User: The target is threonyl-tRNA synthetase from Actinomycetes, possibly just one domain of it, and the binder is an 85-residue minibinder.

Target sequence: MSNPIGYADRPGFHRSAAAWLAPTQLVILPISGTELPNAAALARRCARLGLRAQVVGPDRGGLGARIREARPVPYQAVIGAREASADHVAPRLRDGCRLDPQPVSDVIDRISALIAAHSTELWTDATS

Starting design: SEEEARIAALSAATKRTIRKLARLEALITLKALRAFKGKGGEKITEEEIEEETEVYYKNFLAMLSKKSEAEKERDLRVAEEILAQ

In silico complex, binder last:
Amino acid sequence: MSNPIGYADRPGFHRSAAAWLAPTQLVILPISGTELPNAAALARRCARLGLRAQVVGPDRGGLGARIREARPVPYQAVIGAREASADHVAPRLRDGCRLDPQPVSDVIDRISALIAAHSTELWTDATS
Amino acid sequence: SEEEARIAALSAATKRTIRKLARLEALITLKALRAFKGKGGEKITEEEIEEETEVYYKNFLAMLSKKSEAEKERDLRVAEEILAQ
């Protein structure tokens, strides 16, 4: 089932009133224990940017359950084996929508910039 | 706890503003979830809105309560601007 309207064009779909006020802004979701070191490294990179991130590992449940529990958190980032090997991460918005895997630095820099701007958009075009 | 005391010290006006912001966040989230599941035409009940609002409200107050007075003032101005839209 294709979506005739692109993700970025959906009204109200990727918005947040107050991501900048969330106690946890990004939940990092390693698919398996193998990706835990990559998740920990990502959390440290986030901390250097002042981005409040938390690793929620597979000991807390299956990926779907962990995503559902993280619904109040504005950003989610999934790390599977392919992402880990490429230093990529697949961002997700808290409503379950997935973005393409992207370099970690691009993702966390964009999230940090949007939060610093008090943006009501969770994701924007990377051209800025 | 210290967190509870800091939250209790926040003014009633501040709590009202933050609750409005939390309700807006809840509405945005619930609408997005319905649209993603292909159920965008279904009404969101007041009970669903209130339940979701309480999650955001608790989280926002906890975060705000840790901020300096200058940071709180800026955050509240931004919140008011967003709510005015």
């Amino acid at each position: 089932m294709s979506n005739p309207i692109g993700y970025a064009d959906r009204p109200g779909f990727h918005r947040s009133a107050a991501a900048w006020l969330a106690p946890t802004q990004l939940v990092i979701l390693p698919i398996s224990g193998t990706e835990l070191p990559n998740a920990a490294a990502l959390a440290r990179r986030c901390a250097r940017l002042g981005l409040r991130a938390q690793v929620v590992g597979p000991d807390r449940g299956g990926l779907g359950a962990r995503i559902r529990e993280a619904r109040p958190v504005p950003y989610q980032a999934v790390i599977g084996a392919r992402e880990a090997s490429a230093d990529h991460v697949a961002p997700r918005l808290r409503d379950g929508c997935r973005l393409d895997p992207q370099p970690v630095s691009d993702v966390i820099d964009r999230i940090s910039a949007l939060i610093a701007a008090h943006s009501t958009e969770l994701w924007t075009d990377a051209t800025s | 706890s210290e967190e509870e005391a800091r939250i209790a010290a926040l003014s009633a006006a501040t709590k009202r503003t933050i609750r409005k912001l939390a309700r807006l966040e809840a509405l945005i989230t619930l609408k997005a979830l319905r649209a993603f599941k292909g159920k965008g035409g279904e009404k969101i009940t007041e009970e669903e809105i209130e339940e979701e609002t309480e999650v955001y409200y608790k989280n926002f107050l906890a975060m705000l309560s840790k901020k300096s007075e200058a940071e709180k003032e800026r955050d509240l101005r931004v919140a008011e601007e967003i709510l005015a839209q």

Where do they meet?

Model: Every structure and outcome here is a model's prediction, untested by experiment. The site includes a helical stretch of the target around W20 and L21, and loops carrying R15 to A18, P23, R71, P72 and R94 to G96. The binder faces it with helices 2, 3 and 4.

User: In the binder's helix 2, E25 forms a salt bridge with target R94 and hydrogen bonds to S16 and the backbone of A17 and A18. What does E25→V do?

Model: It scores far below the starting design, so E25 stays. Valine touches target A17 and R94 but makes none of the polar bonds. The binder shifts, and its T29 loses a hydrogen bond to R94. The carboxylate probably holds this helix in position.

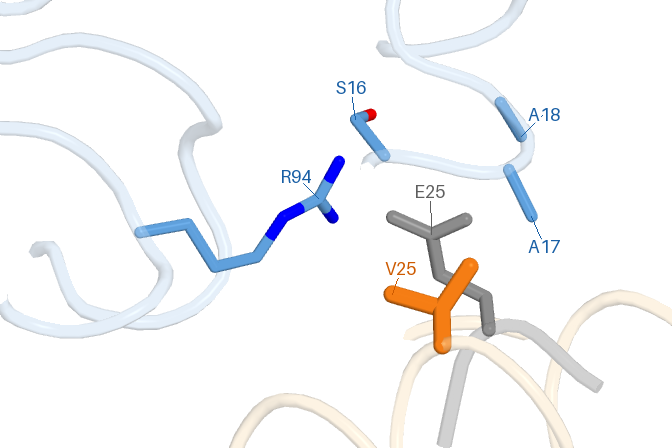
E25→V beside target S16, A17, A18 and R94, with the old side chain gray, the new one orange and target residues blue. Here and below, any dashes link polar atoms that lie close in one sampled model; the discussion ignores those that don't recur across predictions.

User: Further along that helix, L33 rests against target R71 and D95. How does L33→R fare?

Model: Predicted affinity is higher, making this the best design so far. Arginine keeps the D95 contact, while binder T29 now packs against target R94 and binder I82 against A17. It also brings a positive charge close to target R71, so the contacts don't readily explain the gain.

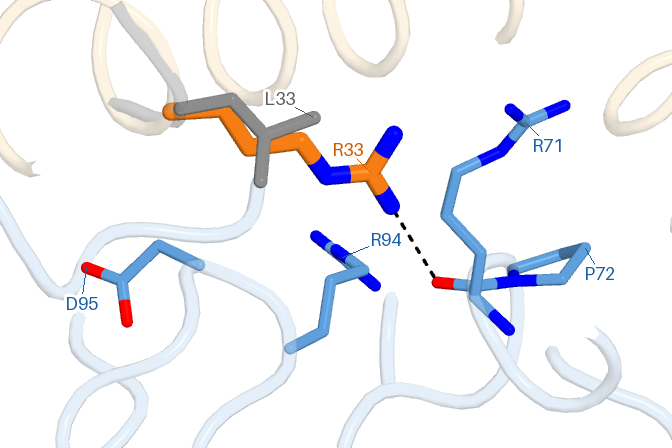
L33→R with target R71, P72, R94 and D95.

User: With R33 carried forward, what about L64→G in helix 3? That leucine only grazes target L21.

Model: The design is far less likely to bind, by the model, and is dropped. It has no reliable placement on the target. Glycine may destabilize the helix or leave a gap in the binder's own packing.

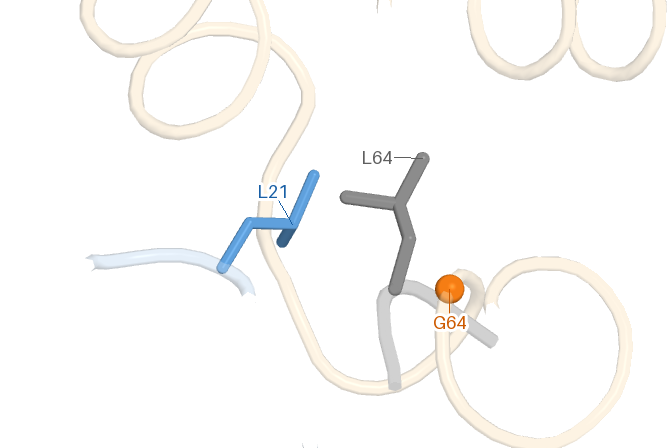
L64→G overlaid on the earlier design's pose, near target L21.

User: I82, in helix 4, touches target A17, W20 and T120. What happens with I82→L?

Model: The substitution is expected to hurt badly, and I82 stays. The binder moves, leaving leucine with only a glancing contact to target A17. Isoleucine's branching near the backbone may fit this spot more closely.

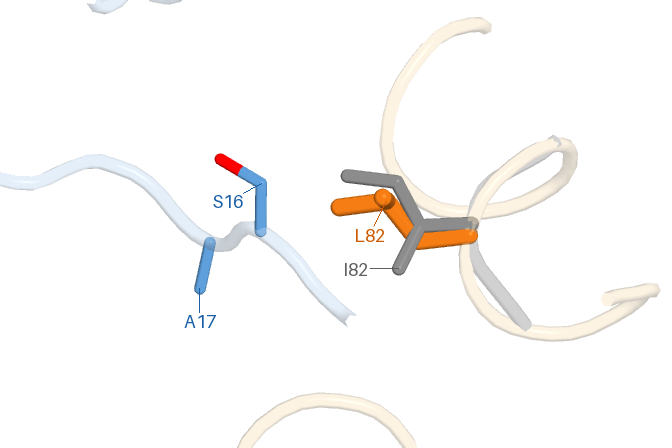
I82→L near target S16 and A17, with the old binder overlaid on the new pose.

User: Back at the binder's E25, with its bonds to target S16, A17, A18 and R94, what about E25→W?

Model: That scores far below the best design so far, and the model cannot settle on a bound arrangement. Like valine, tryptophan lacks the carboxylate, and its bulk may also crowd the loop.

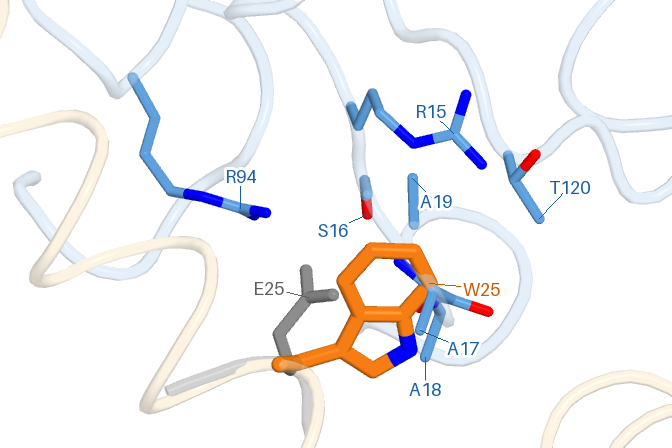
E25→W on the earlier design's pose, among target R15 to A19, R94 and T120.

User: D75, in helix 4, lies against target W20. How does D75→L compare?

Model: It is more likely to bind, by the model, so L75 joins R33 in the best design so far. Leucine also lies against W20, and a nonpolar side chain probably suits the indole ring better than a charged one. Elsewhere, binder E25 gains contact with target A18, binder I28 with A17, and binder R33 hydrogen bonds to the backbone of R94.

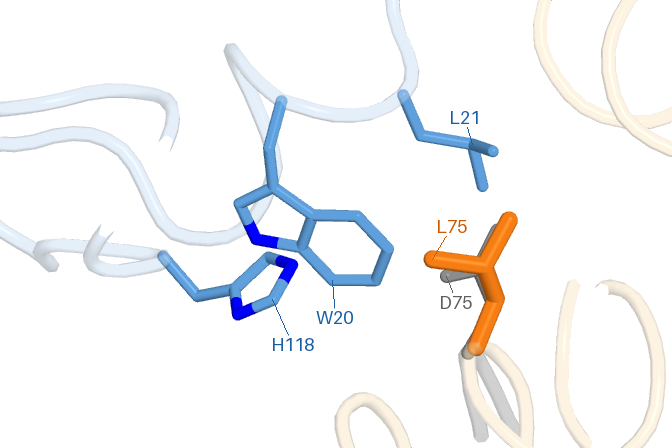
D75→L with target W20, L21 and H118.

User: A turn along, binder A79 just brushes target W20. And A79→L?

Model: Predicted affinity is much lower, so alanine stays. No dependable complex emerges, and one possibility is that there is too little room here for leucine.

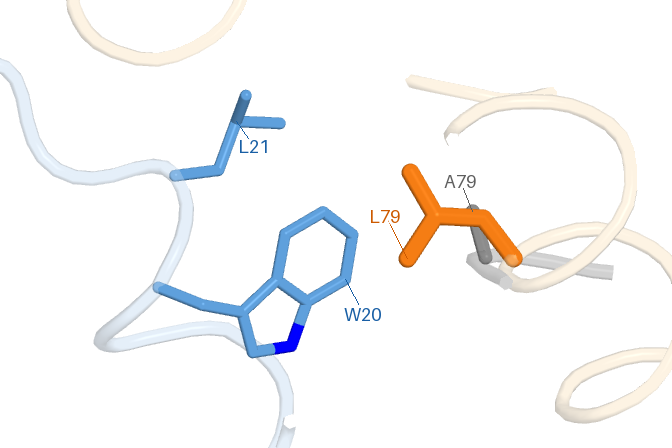
A79→L superimposed on the earlier design's pose, beside target W20 and L21.

User: The binder's own L21, in helix 2, contacts target A18 and W20. What does L21→F give?

Model: A design that scores far below the best so far. Phenylalanine keeps those contacts and reaches target A17 and L21 too, but binder I28 loses A17 and binder R33 loses its backbone hydrogen bonds. The larger ring may disturb how the rest of the helix sits.

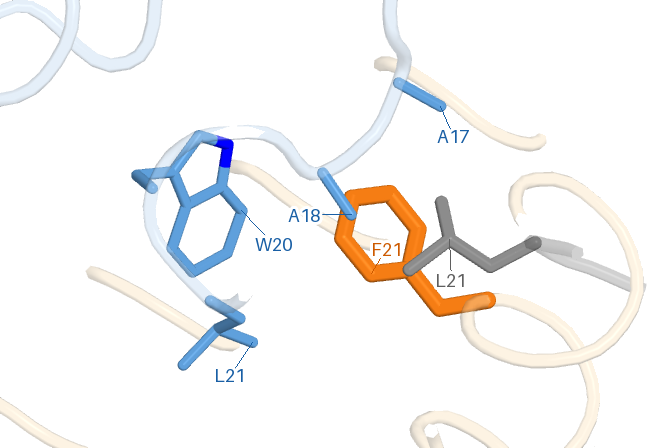
Binder L21→F among target A17, A18, W20 and L21.

User: Binder R33 now hydrogen bonds to the backbone of target R71 and R94, near their positive charges, and touches D95. What about R33→H?

Model: It is expected to hurt, and arginine is kept. Histidine touches R71 and D95 and still bonds to the backbone of R94, but not to that of R71. Arginine's reach and hydrogen bond donors may outweigh the cost of nearby like charges.

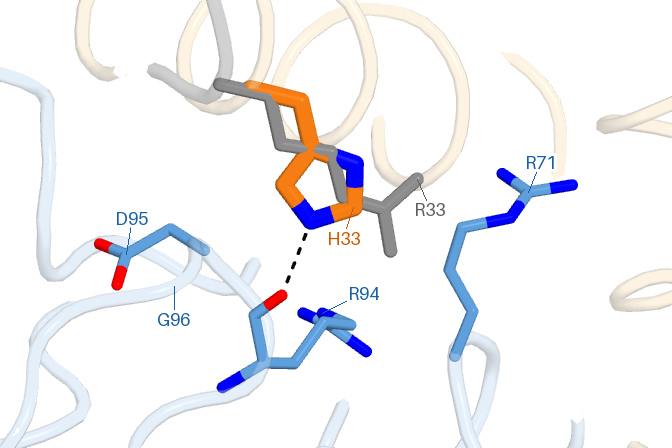
R33→H with target R71, R94, D95 and G96.

User: In helix 3, F60 sits against target A18 and L21. How does F60→L do?

Model: By the model, it is much less likely to bind, with no convincing position on the target. F60 stays, its ring probably filling a nonpolar space that leucine cannot.

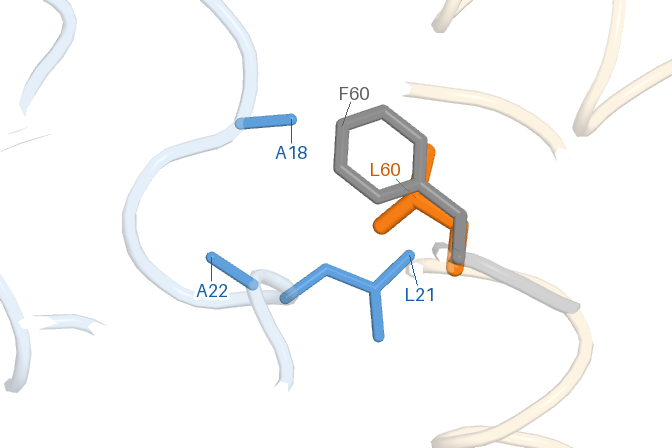
F60→L placed on the earlier design's pose, by target A18, L21 and A22.

User: E52, also in helix 3, forms a salt bridge with target R71. What follows from E52→M?

Model: Much lower predicted affinity, so it is not kept. Methionine touches R71 without pairing with its charge, and binder R33 loses its backbone hydrogen bonds. The glutamate may both hold R71 and offset the positive charge gathered around R33.

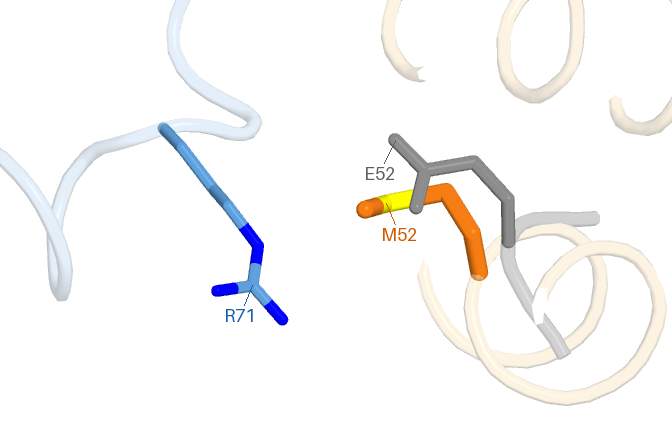
E52→M next to target R71.

User: L24, in helix 2, touches target A17. What about L24→V?

Model: It scores below the best design so far. Valine still touches A17, but binder I28 no longer does, and binder R33 loses its bond to target R94. A shorter side chain that is less suited to a helix may alter how helix 2 is seated.

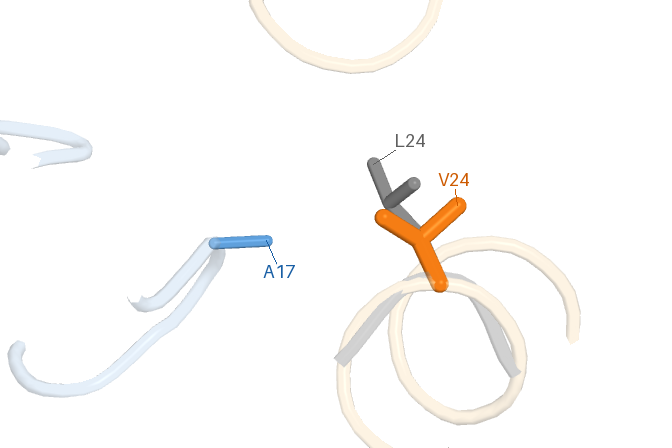
L24→V next to target A17.

User: F36, on the same helix, lies over target G96 and C97. How does F36→H fare?

Model: Predicted affinity is about the same, and F36 stays. Histidine touches G96 and hydrogen bonds to its backbone, which perhaps makes up for losing C97.

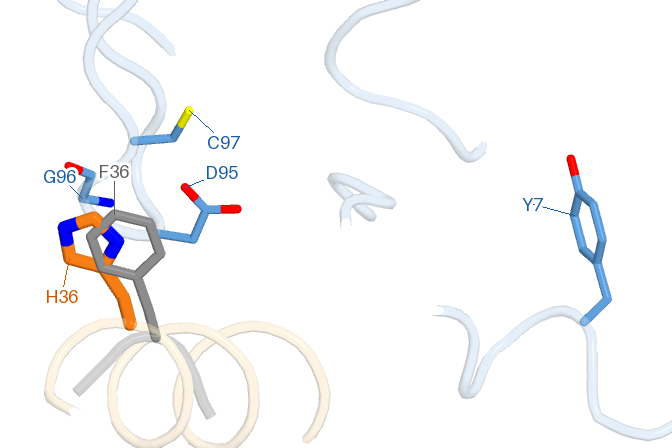
F36→H with target Y7, D95, G96 and C97.

User: And F36→M, replacing the same ring over target G96 and C97?

Model: It scores roughly level with the best design so far, which is unchanged. Methionine keeps only the C97 contact. This position seems to accept quite different side chains.

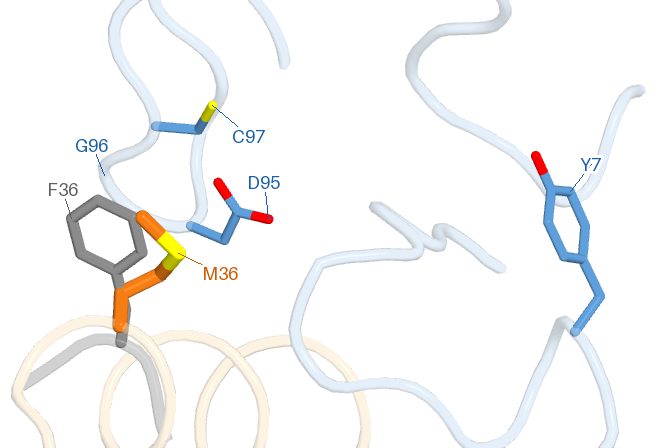
F36→M beside target Y7, D95, G96 and C97.

User: N59, in helix 3, rests on target P23. What does N59→E do?

Model: The design is less likely to bind, by the model, and is set aside. Glutamate still rests on P23, but the salt bridge from binder E52 to target R71 is gone. A longer, charged side chain may fit poorly by the proline and unsettle neighboring contacts.

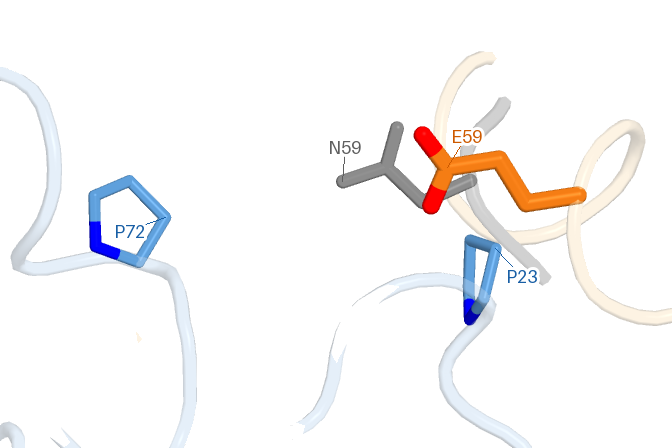
N59→E with target P23 and P72.

User: Binder E25 still pairs with target R94 and bonds to the S16 to A18 loop. What about E25→R?

Model: That is expected to hurt severely, and the model finds no trustworthy way to place it. Arginine would face R94 with a like charge and could not accept hydrogen bonds from the loop. Together with valine and tryptophan, it points to a need for the carboxylate.

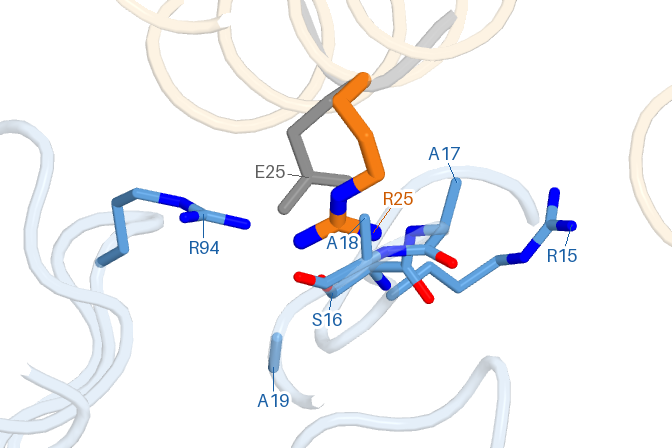
E25→R overlaid on the earlier design's pose, with target R15 to A19 and R94.

User: Returning to binder N59 and its contact with target P23, how does N59→Y compare?

Model: It scores far below the best design so far. Tyrosine reaches both P23 and P72 on the target, while binder T29 stops packing against R94. The contacts don't explain so large a drop, though both substitutions here suggest that a compact side chain fits better.

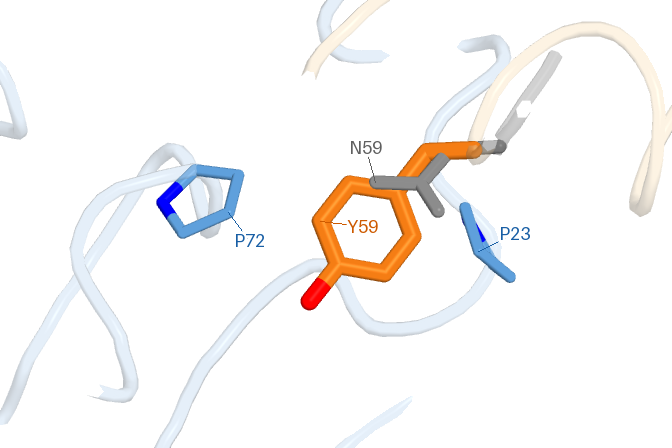
N59→Y beside target P23 and P72.

User: What about E52→K, at the binder glutamate that pairs with target R71?

Model: Predicted affinity is far lower, with no clear bound arrangement, so E52 stays. Lysine probably turns attraction into repulsion. As with methionine, the missing negative charge is the likely problem.

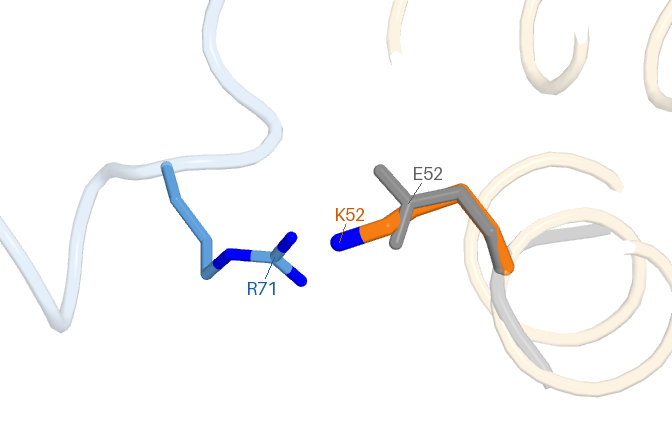
E52→K on the earlier design's pose, next to target R71.

User: With L75 in place, binder I82 touches target W20 and T120. What does I82→L do in this setting?

Model: It scores below the best design so far, and isoleucine is retained. Leucine touches W20 but loses T120. It falls short in both settings, which suggests that shape matters here even when size and chemistry match.

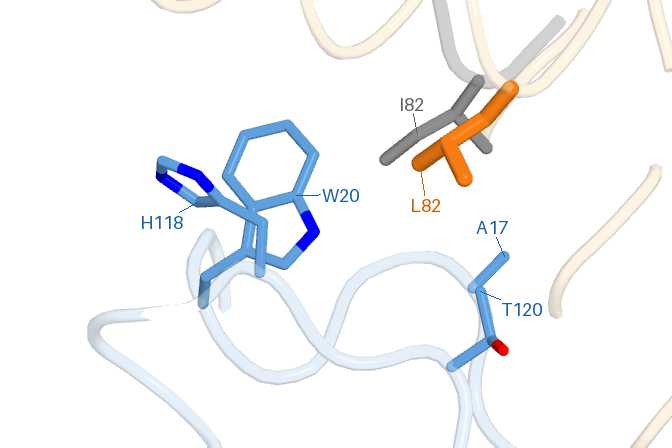
I82→L with target A17, W20, H118 and T120.

User: Which design is best overall?

Model: The one carrying L33→R and D75→L. It scores far above the starting design, and its interface is predicted with confidence.

Final design: SEEEARIAALSAATKRTIRKLARLEALITLKARRAFKGKGGEKITEEEIEEETEVYYKNFLAMLSKKSEAEKERLLRVAEEILAQ

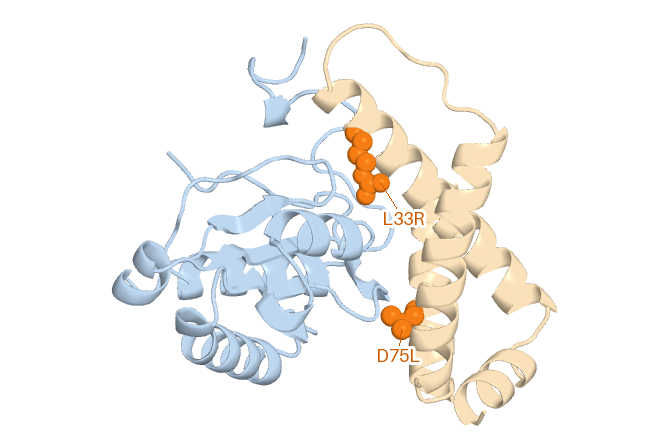
The whole final complex, with the target pale blue, the binder pale orange and the side chains changed by L33→R and D75→L as orange spheres.

User: What does this target want from a binder?

Model: The predictions favor acidic side chains facing its arginines. Binder E25 pairs with target R94 while bonding to the S16 to A18 loop, and binder E52 pairs with R71. Beside them, arginine is preferred at binder position 33, probably because it reaches the target's backbone.

Around target A17, A18, W20 and L21, they favor nonpolar side chains of particular shapes: leucine at binder positions 21, 24 and 75, phenylalanine at 60 and isoleucine at 82. Compact asparagine suits binder position 59, against target P23, while position 36 takes phenylalanine, histidine or methionine about equally.

On the binder, the predictions argue against removing or reversing the charge at 25 or 52, adding bulk at 21, 59 or 79, trimming 24 or 60, and putting glycine into the helix at 64. Touching more of the target is no assurance of higher predicted affinity, especially when contacts elsewhere are lost.